# Fitting a minibinder to a sigma-70 region 4 domain protein

The surface we are looking at is mostly one long helix, with greasy side chains at one end and charged ones toward the other, and a loop lying alongside. It belongs to our target, an RNA polymerase sigma-70 region 4 domain-containing protein. Against it sits a 67-residue minibinder with two helices.

Here is the target: MLDTFTLYNDLCVEIEIIKEQLNLTERELEYWFGVKMHDWNRDGIPLGAKGVAKFGVLPALEQAEIKITSINKLRGRLEELEASKEKMETLMRSYEGVPKKIAYMRFVEGKSLKTIAEELKYSYDYVRELMSKMKKVM

And here is the starting binder: SVAEVVKADIRRLRGIAIALQEAGLDTPEAQAAILSALRVLLDILVDAWEEEWRRWRRRRRRGRHHQ

In silico complex, binder last:
Amino acid sequence: MLDTFTLYNDLCVEIEIIKEQLNLTERELEYWFGVKMHDWNRDGIPLGAKGVAKFGVLPALEQAEIKITSINKLRGRLEELEASKEKMETLMRSYEGVPKKIAYMRFVEGKSLKTIAEELKYSYDYVRELMSKMKKVM
Amino acid sequence: SVAEVVKADIRRLRGIAIALQEAGLDTPEAQAAILSALRVLLDILVDAWEEEWRRWRRRRRRGRHHQ
Repeated sequence: MLDTFTLYNDLCVEIEIIKEQLNLTERELEYWFGVKMHDWNRDGIPLGAKGVAKFGVLPALEQAEIKITSINKLRGRLEELEASKEKMETLMRSYEGVPKKIAYMRFVEGKSLKTIAEELKYSYDYVRELMSKMKKVM
Repeated sequence: SVAEVVKADIRRLRGIAIALQEAGLDTPEAQAAILSALRVLLDILVDAWEEEWRRWRRRRRRGRHHQ
């Protein structure tokens, strides 16, 4: 249970990293080919294709294959991580008790210990102590 | 998958580009034709990826409704 909250936080960090990598790789495709998801021109040489203009057709073809492979891997990994995140959220939502509620508010809802204490009408020191005890069991 | 078909076609385009270069026939017109073919392949792939993302998001919503 408490290990689940630790894994959840690590999973959320990895998801954000993968999203940034995916965004960067998709922007690299735009650099090479002047391609935007919603604004394709099929009838001519892309005017914004800076990578093609700078390095030529053969390097551009090689980079296209590399970027497509990378995007496929990242999308697949993201789908796996998002599915795991949903499973963990479902499990954590079923937890009962004050310490588990505090952990859910902290790790899933992203609230500070101060905000948690205010919402549950506890002292900050009490919430901090409960979190410390959960950390030891983790 | 669509990505694997597109990658195979990109490899074929690369082979054509190399053959044209070796024959001294890699004119600006030939390069433009290769780039146009690549753009068609990327359009196909982007459309497939967007549809895949829509289907995946629909499955996530159904999963939550079952819980």

Every structure and every effect on binding you will meet is computed, with no experiment behind it. Each variant is made from the running best, which at first is the starting binder.

## The greasy end and the neighbouring loop

We begin in the binder's first helix with I18→R, where the isoleucine rests against the target's L58. In silico, the variant's affinity is on par with the running best. The arginine only grazes L58, so this design seems able to spare the contact. We keep the isoleucine.

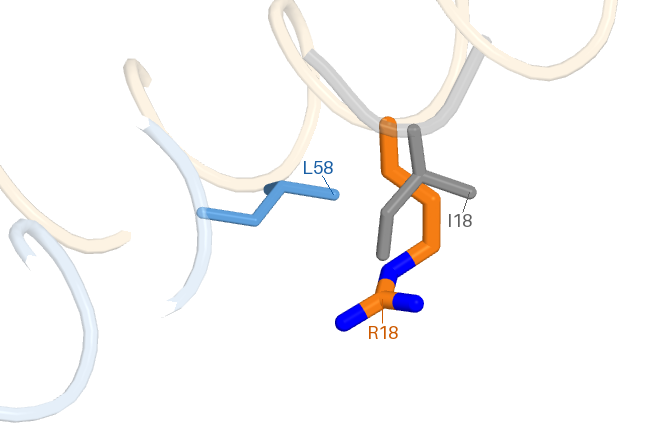
Here is I18→R beside the target's L58, with the old side chain gray, the new one orange and target residues blue. Dashes in these pictures mark polar contacts in a single prediction; the discussion ignores those that don't recur across predictions.

Next is S36→D, in the second helix, where the serine has no lasting contact with the target. Predicted binding is essentially unchanged. The aspartate finds no partner either, and two contacts elsewhere lapse at no apparent cost. Serine stays.

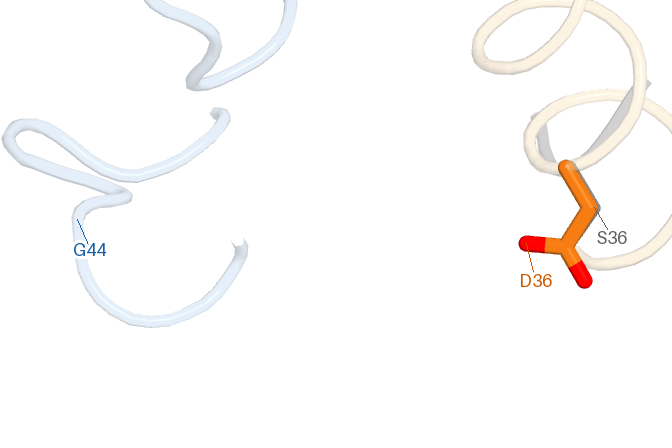
This is S36→D, with the target's G44.

Now take A17→L, at a first-helix alanine that sits against the target's L58. The binder ends up binding far worse in the prediction, and no reliable complex emerges. We have no new contacts to inspect, but I suspect crowding: where a methyl group already reaches the target, leucine may not fit. We leave it behind.

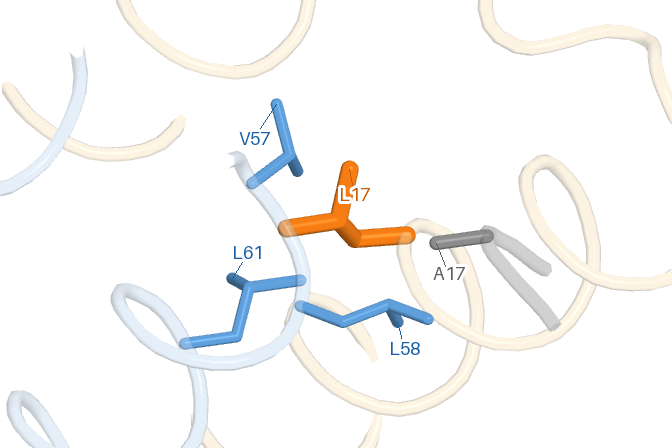
Here A17→L is overlaid on the earlier pose, near the target's V57, L58 and L61.

D43→M replaces a second-helix aspartate lying against W40 and R42 in the target's loop. The methionine form is expected to grip about as tightly. It still touches R42 but loses W40, while other contacts come and go. Neither charge nor grease seems strongly preferred here, and aspartate remains.

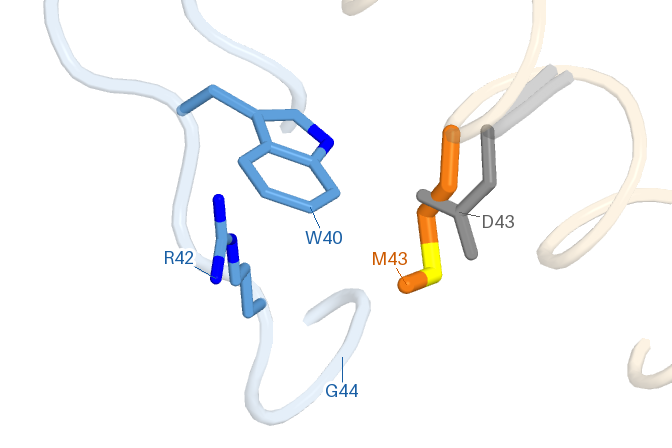
This view shows D43→M with the target's W40, R42 and G44.

## The charged end and the length of the second helix

With W56→R we move far along the second helix, to a tryptophan lying across the target's E79 and E82. Versus the running best, the variant is predicted to be about an equally good binder. Arginine makes a salt bridge, a pairing of opposite charges, with E79, but gives up E82. The bridge plausibly just repays the loss of the broad ring, so we keep tryptophan.

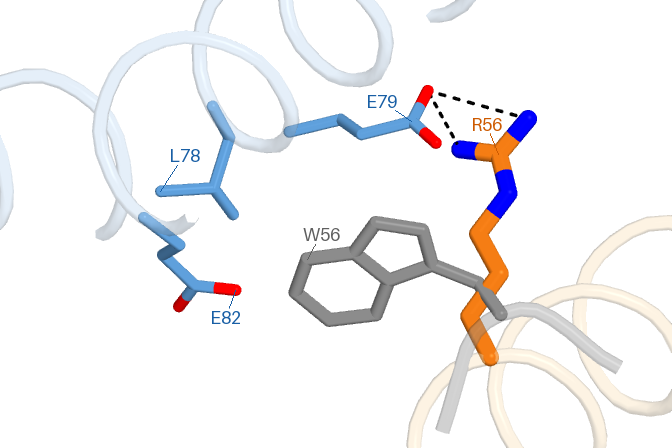
Here is W56→R alongside the target's L78, E79 and E82.

Now three second-helix replacements together: Q31→Y + R39→H + E50→N. The glutamine touches the target's V57, the arginine touches its V35 and hydrogen-bonds to its N41 backbone, and the glutamate skims its M37 and R75. The change increases the binder's computed affinity, and this becomes the running best.

The tyrosine stays on V57, and the histidine hydrogen-bonds to the backbone of the target's F33. The asparagine settles against the target's H38 and D39, hydrogen-bonding to the latter, and the binder's R54 gains a salt bridge with that same aspartate. A neutral amide may suit this acidic spot better than glutamate, but we cannot divide the credit among the three.

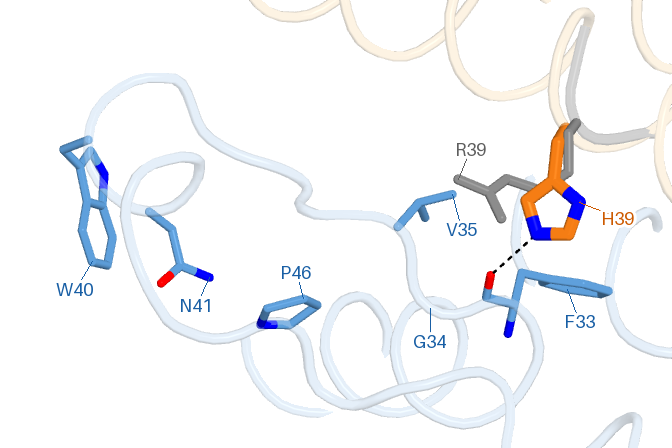
This is R39→H, with target residues including F33, V35, W40 and N41.

## The middle of the interface and its edges

Consider R14→N + L42→V + H65→Q. The first-helix arginine leans on the target's L61, the second-helix leucine meets its F33 and V35, and the histidine, in the binder's tail, has no regular partner. In silico, affinity falls far below the running best, with no trustworthy pose. Shortening two contacting side chains could leave gaps, though no single replacement can be blamed. We keep none.

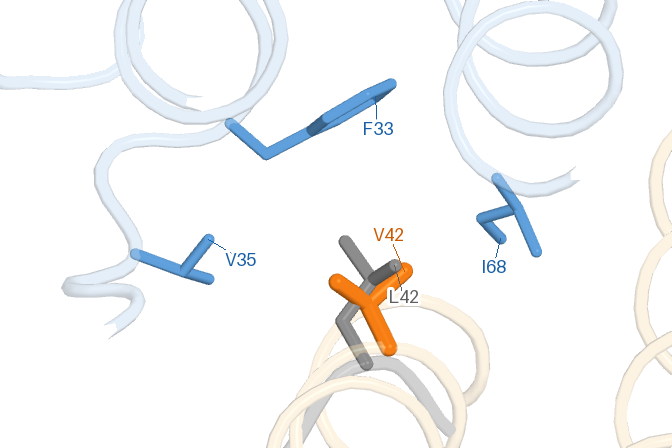
Here L42→V is overlaid on the earlier pose, with the target's F33, V35 and I68.

Next, all in the second helix, comes L38→I + H39→N + L45→E. The binder's L38 lies against the target's F33 and L61, its H39 bonds to the F33 backbone, and its L45 covers the target's I68. Predicted binding is sharply reduced, and the binder cannot be placed with confidence. Putting a charge against I68 could be costly, as could moving the leucine's branch point, but the effects are entangled. All three are dropped.

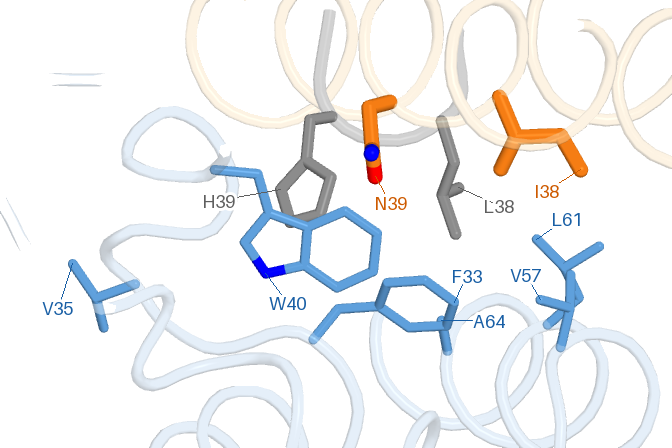
This view shows L38→I and H39→N among the target's F33, V35, W40 and L61.

Y31→H revisits the binder's tyrosine on the target's V57. The binder ends up binding about as well as before, by the computation. Histidine keeps the V57 contact, which suggests that either ring will serve. Tyrosine carries on.

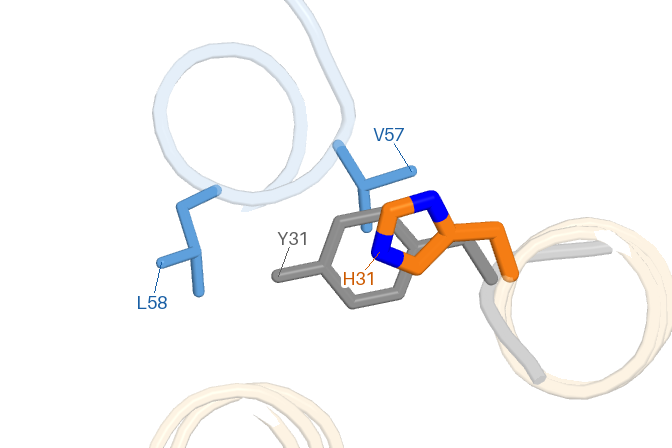
Here is Y31→H next to the target's V57 and L58.

Then we have Q21→K + L38→W + R54→N. The first-helix glutamine just brushes the target's L58, the leucine contacts its F33 and L61, and the second-helix arginine pairs with its D39. This form is predicted to grip far less tightly, and yields no dependable complex. Tryptophan may be too bulky for the leucine's place, and asparagine cannot make a salt bridge. Either could matter, and we discard the set.

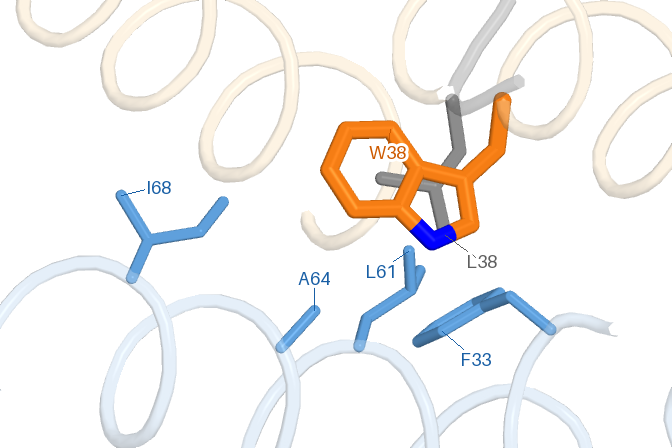
This is L38→W amid the target's F33, L61, A64 and I68.

In K7→R + R14→I + D47→T, the first-helix lysine lies along the target's E65 and I68 and hydrogen-bonds to its T69. The binder's R14 rests on the target's L61, and its second-helix D47 pairs with the target's R42. Versus the running best, this is predicted to be a much weaker binder, with no convincing pose, so we set it aside. Notice that both variants removing R14 fare badly. That hints at a role for it, but each carries other replacements.

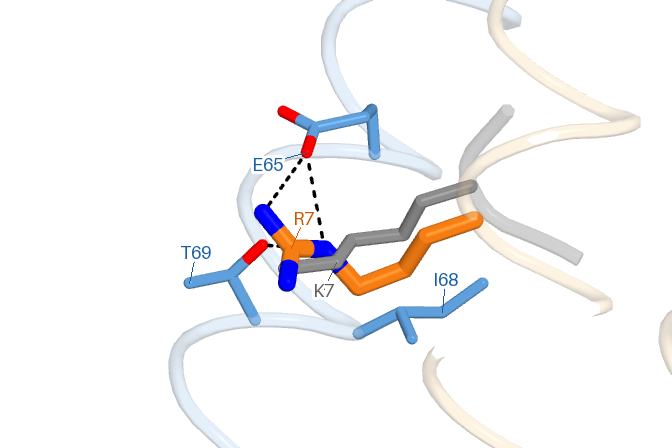
Here is K7→R with the target's E65, I68 and T69.

We return to I18→R, now in the binder carrying Y31, H39 and N50, where the isoleucine still rests on the target's L58. This time the change decreases the computed affinity, and isoleucine stays. Arginine again hardly reaches L58, and the binder's R60 regains a salt bridge with the target's E86. The contacts do not explain the different outcome; a replacement tolerated in one background need not be tolerated in another.

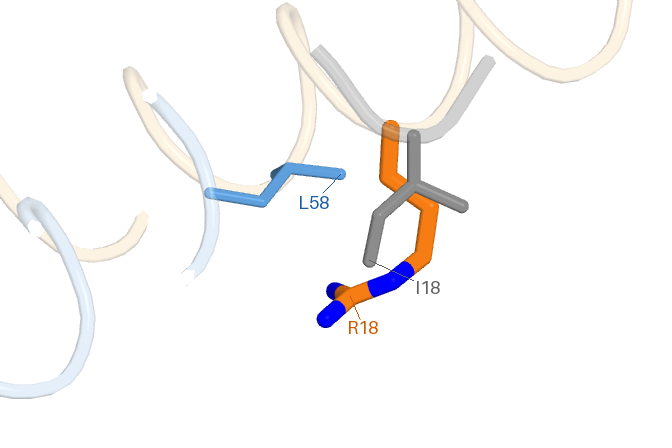
This view shows I18→R and the target's L58 in the current background.

## Along the target's long helix, from R75 to V57

W53→D replaces a second-helix tryptophan that by now only skims the target's R75. In silico, affinity improves, and the variant becomes the running best. The aspartate forms a salt bridge with R75, and the binder's neighbouring E52 forms one too. The likely reason is that a large ring doing little has given way to a charge that complements the arginine.

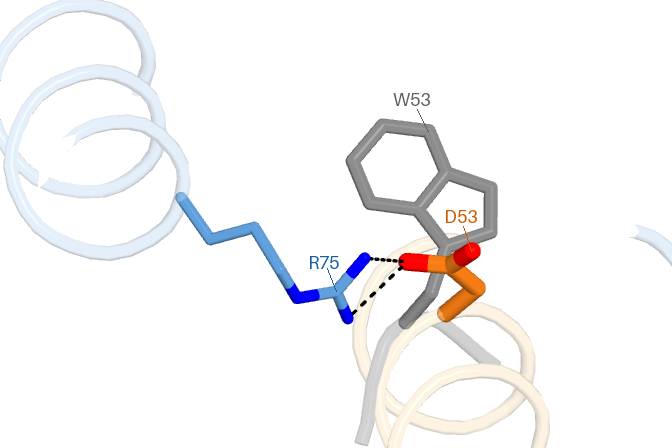
Here is W53→D facing the target's R75.

S1→N alters the binder's very first residue, which has no consistent contact with the target. Predicted binding stays about the same. Asparagine makes no steady contact either, as you might expect at a free chain end, and we keep serine.

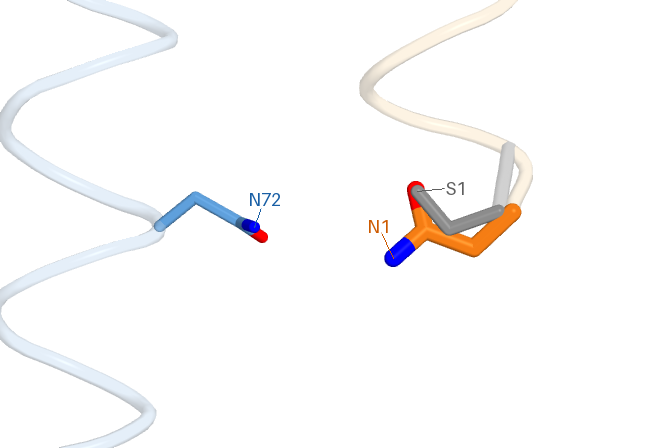
This is S1→N, with the target's N72.

Now K7→V, alone. The binder's lysine runs along the target's E65, I68 and T69, hydrogen-bonding to the threonine. The binder ends up binding better in the prediction, and we carry valine forward in the running best.

Valine gives up T69 but keeps E65 and I68. Elsewhere, the binder's W49 gains the target's N72 and its N50 engages the target's loop more fully, while its I18 slips off L58. My inference is that nonpolar contact matters more here than the lysine's charge or hydrogen bond, and that a compact side chain lets the binder settle differently.

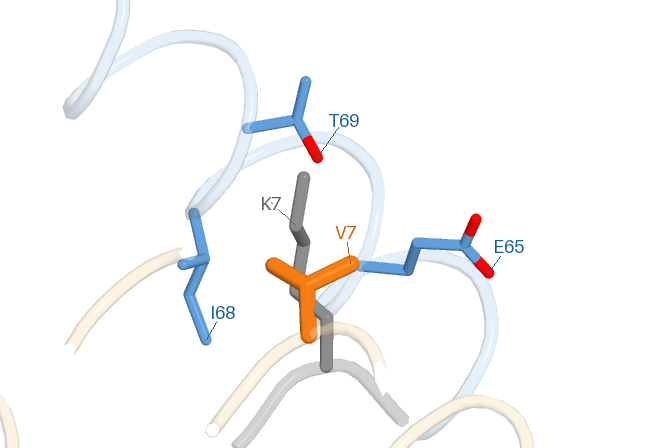
Here is K7→V against the target's E65, I68 and T69.

We try S1→N again, with the binder's serine now just within reach of the target's N72. The asparagine form is expected to grip about as tightly. It too only brushes N72, and the binder's W49 loses its contact there. The chain end still seems to contribute little, so serine remains.

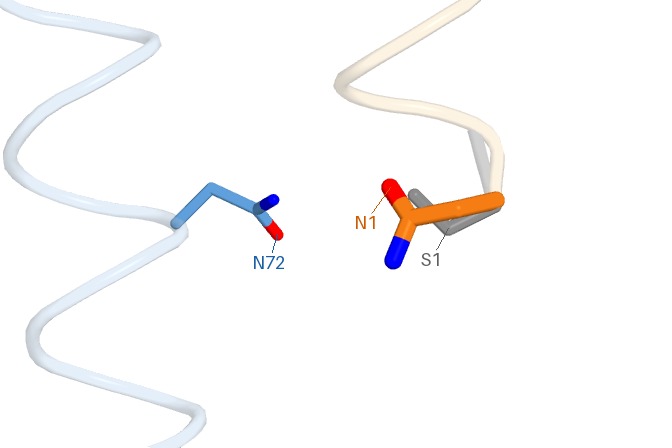
This view shows S1→N near the target's N72 in the current background.

I34→V trims one carbon from a second-helix isoleucine that meets the target's L61. Versus the running best, the variant is predicted to be a comparable binder. Valine only lightly touches the target's V57 and L61. Other binder residues also cover L61, which may be why the trim is tolerated. We keep isoleucine.

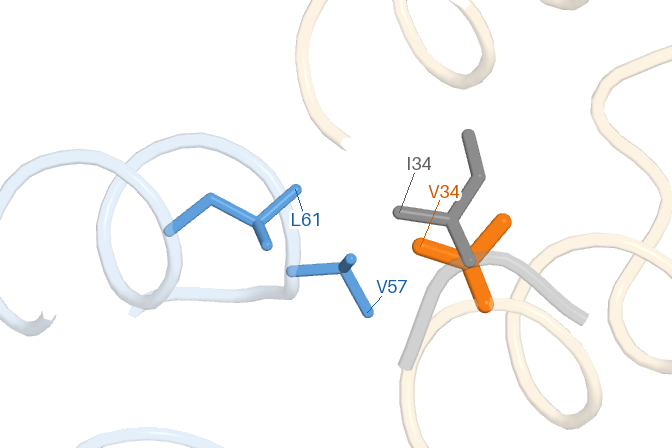
Here is I34→V beside the target's V57 and L61.

Take V6→E + I18→M + L45→N. In the first helix, the valine grazes the target's I68 and the isoleucine grazes its L58; in the second, the leucine sits against I68. The change greatly decreases the computed affinity, and the binder adopts a different pose. Methionine does contact L58, but neither the glutamate nor the asparagine holds a steady partner. Making two of I68's neighbours polar may be what dislodges the binder, though these replacements are not tested separately. We keep none of them.

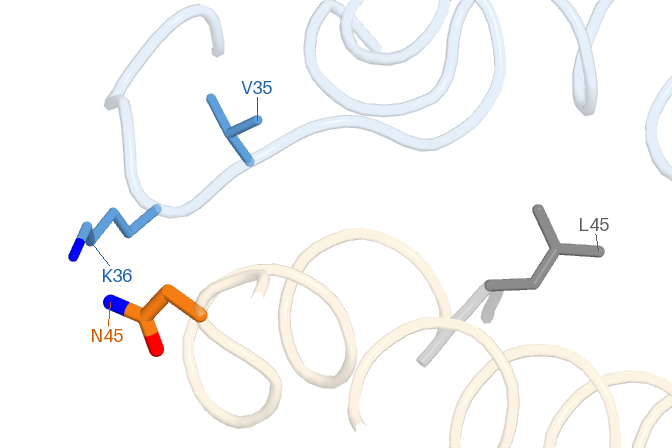
This is L45→N near the target's V35 and K36, with the earlier binder overlaid on the variant's pose.

## The whole interface

The overall best carries K7→V + Q31→Y + R39→H + E50→N + W53→D. It is predicted to bind far better than the starting binder, with a confidently modelled interface.

Its sequence is: SVAEVVVADIRRLRGIAIALQEAGLDTPEAYAAILSALHVLLDILVDAWNEEDRRWRRRRRRGRHHQ

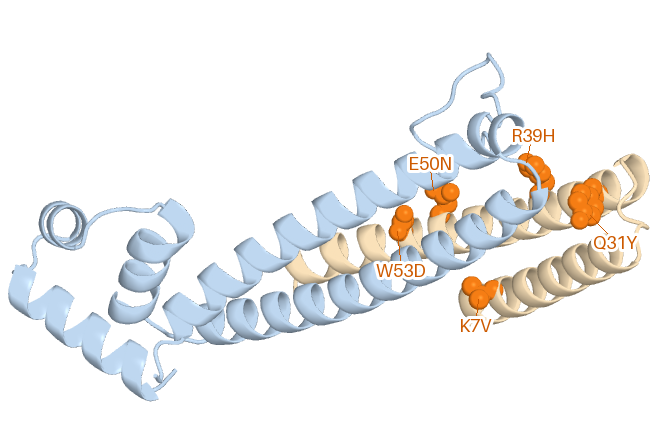
Here is the whole final complex, with the target pale blue, the binder pale orange and the side chains that differ from the start as orange spheres.

So what does this target want? The predictions favor a well-fitted nonpolar core: binder L38 and L42 on the target's F33, L45 on its I68, and W49 spanning its M37, I68, I71 and R75. They favor a small residue at binder position 17, facing the target's L58, and a compact nonpolar one at position 7. Either tyrosine or histidine serves at 31.

Around that core, they favor matched polar partners, most clearly binder D53 with E52 against the target's R75. The best design also sets N50 and R54 against the target's D39, and R11 and R60 against its E65 and E82, though these are not tested singly. An added salt bridge does not always help, as binder position 56 shows.

The clearest thing to avoid is bulk at binder position 17, and arginine at 18 is neutral at best. With less certainty, because the evidence comes from combined replacements, the predictions also argue against polar residues at 45, reshaping L38 or L42, and removing R14.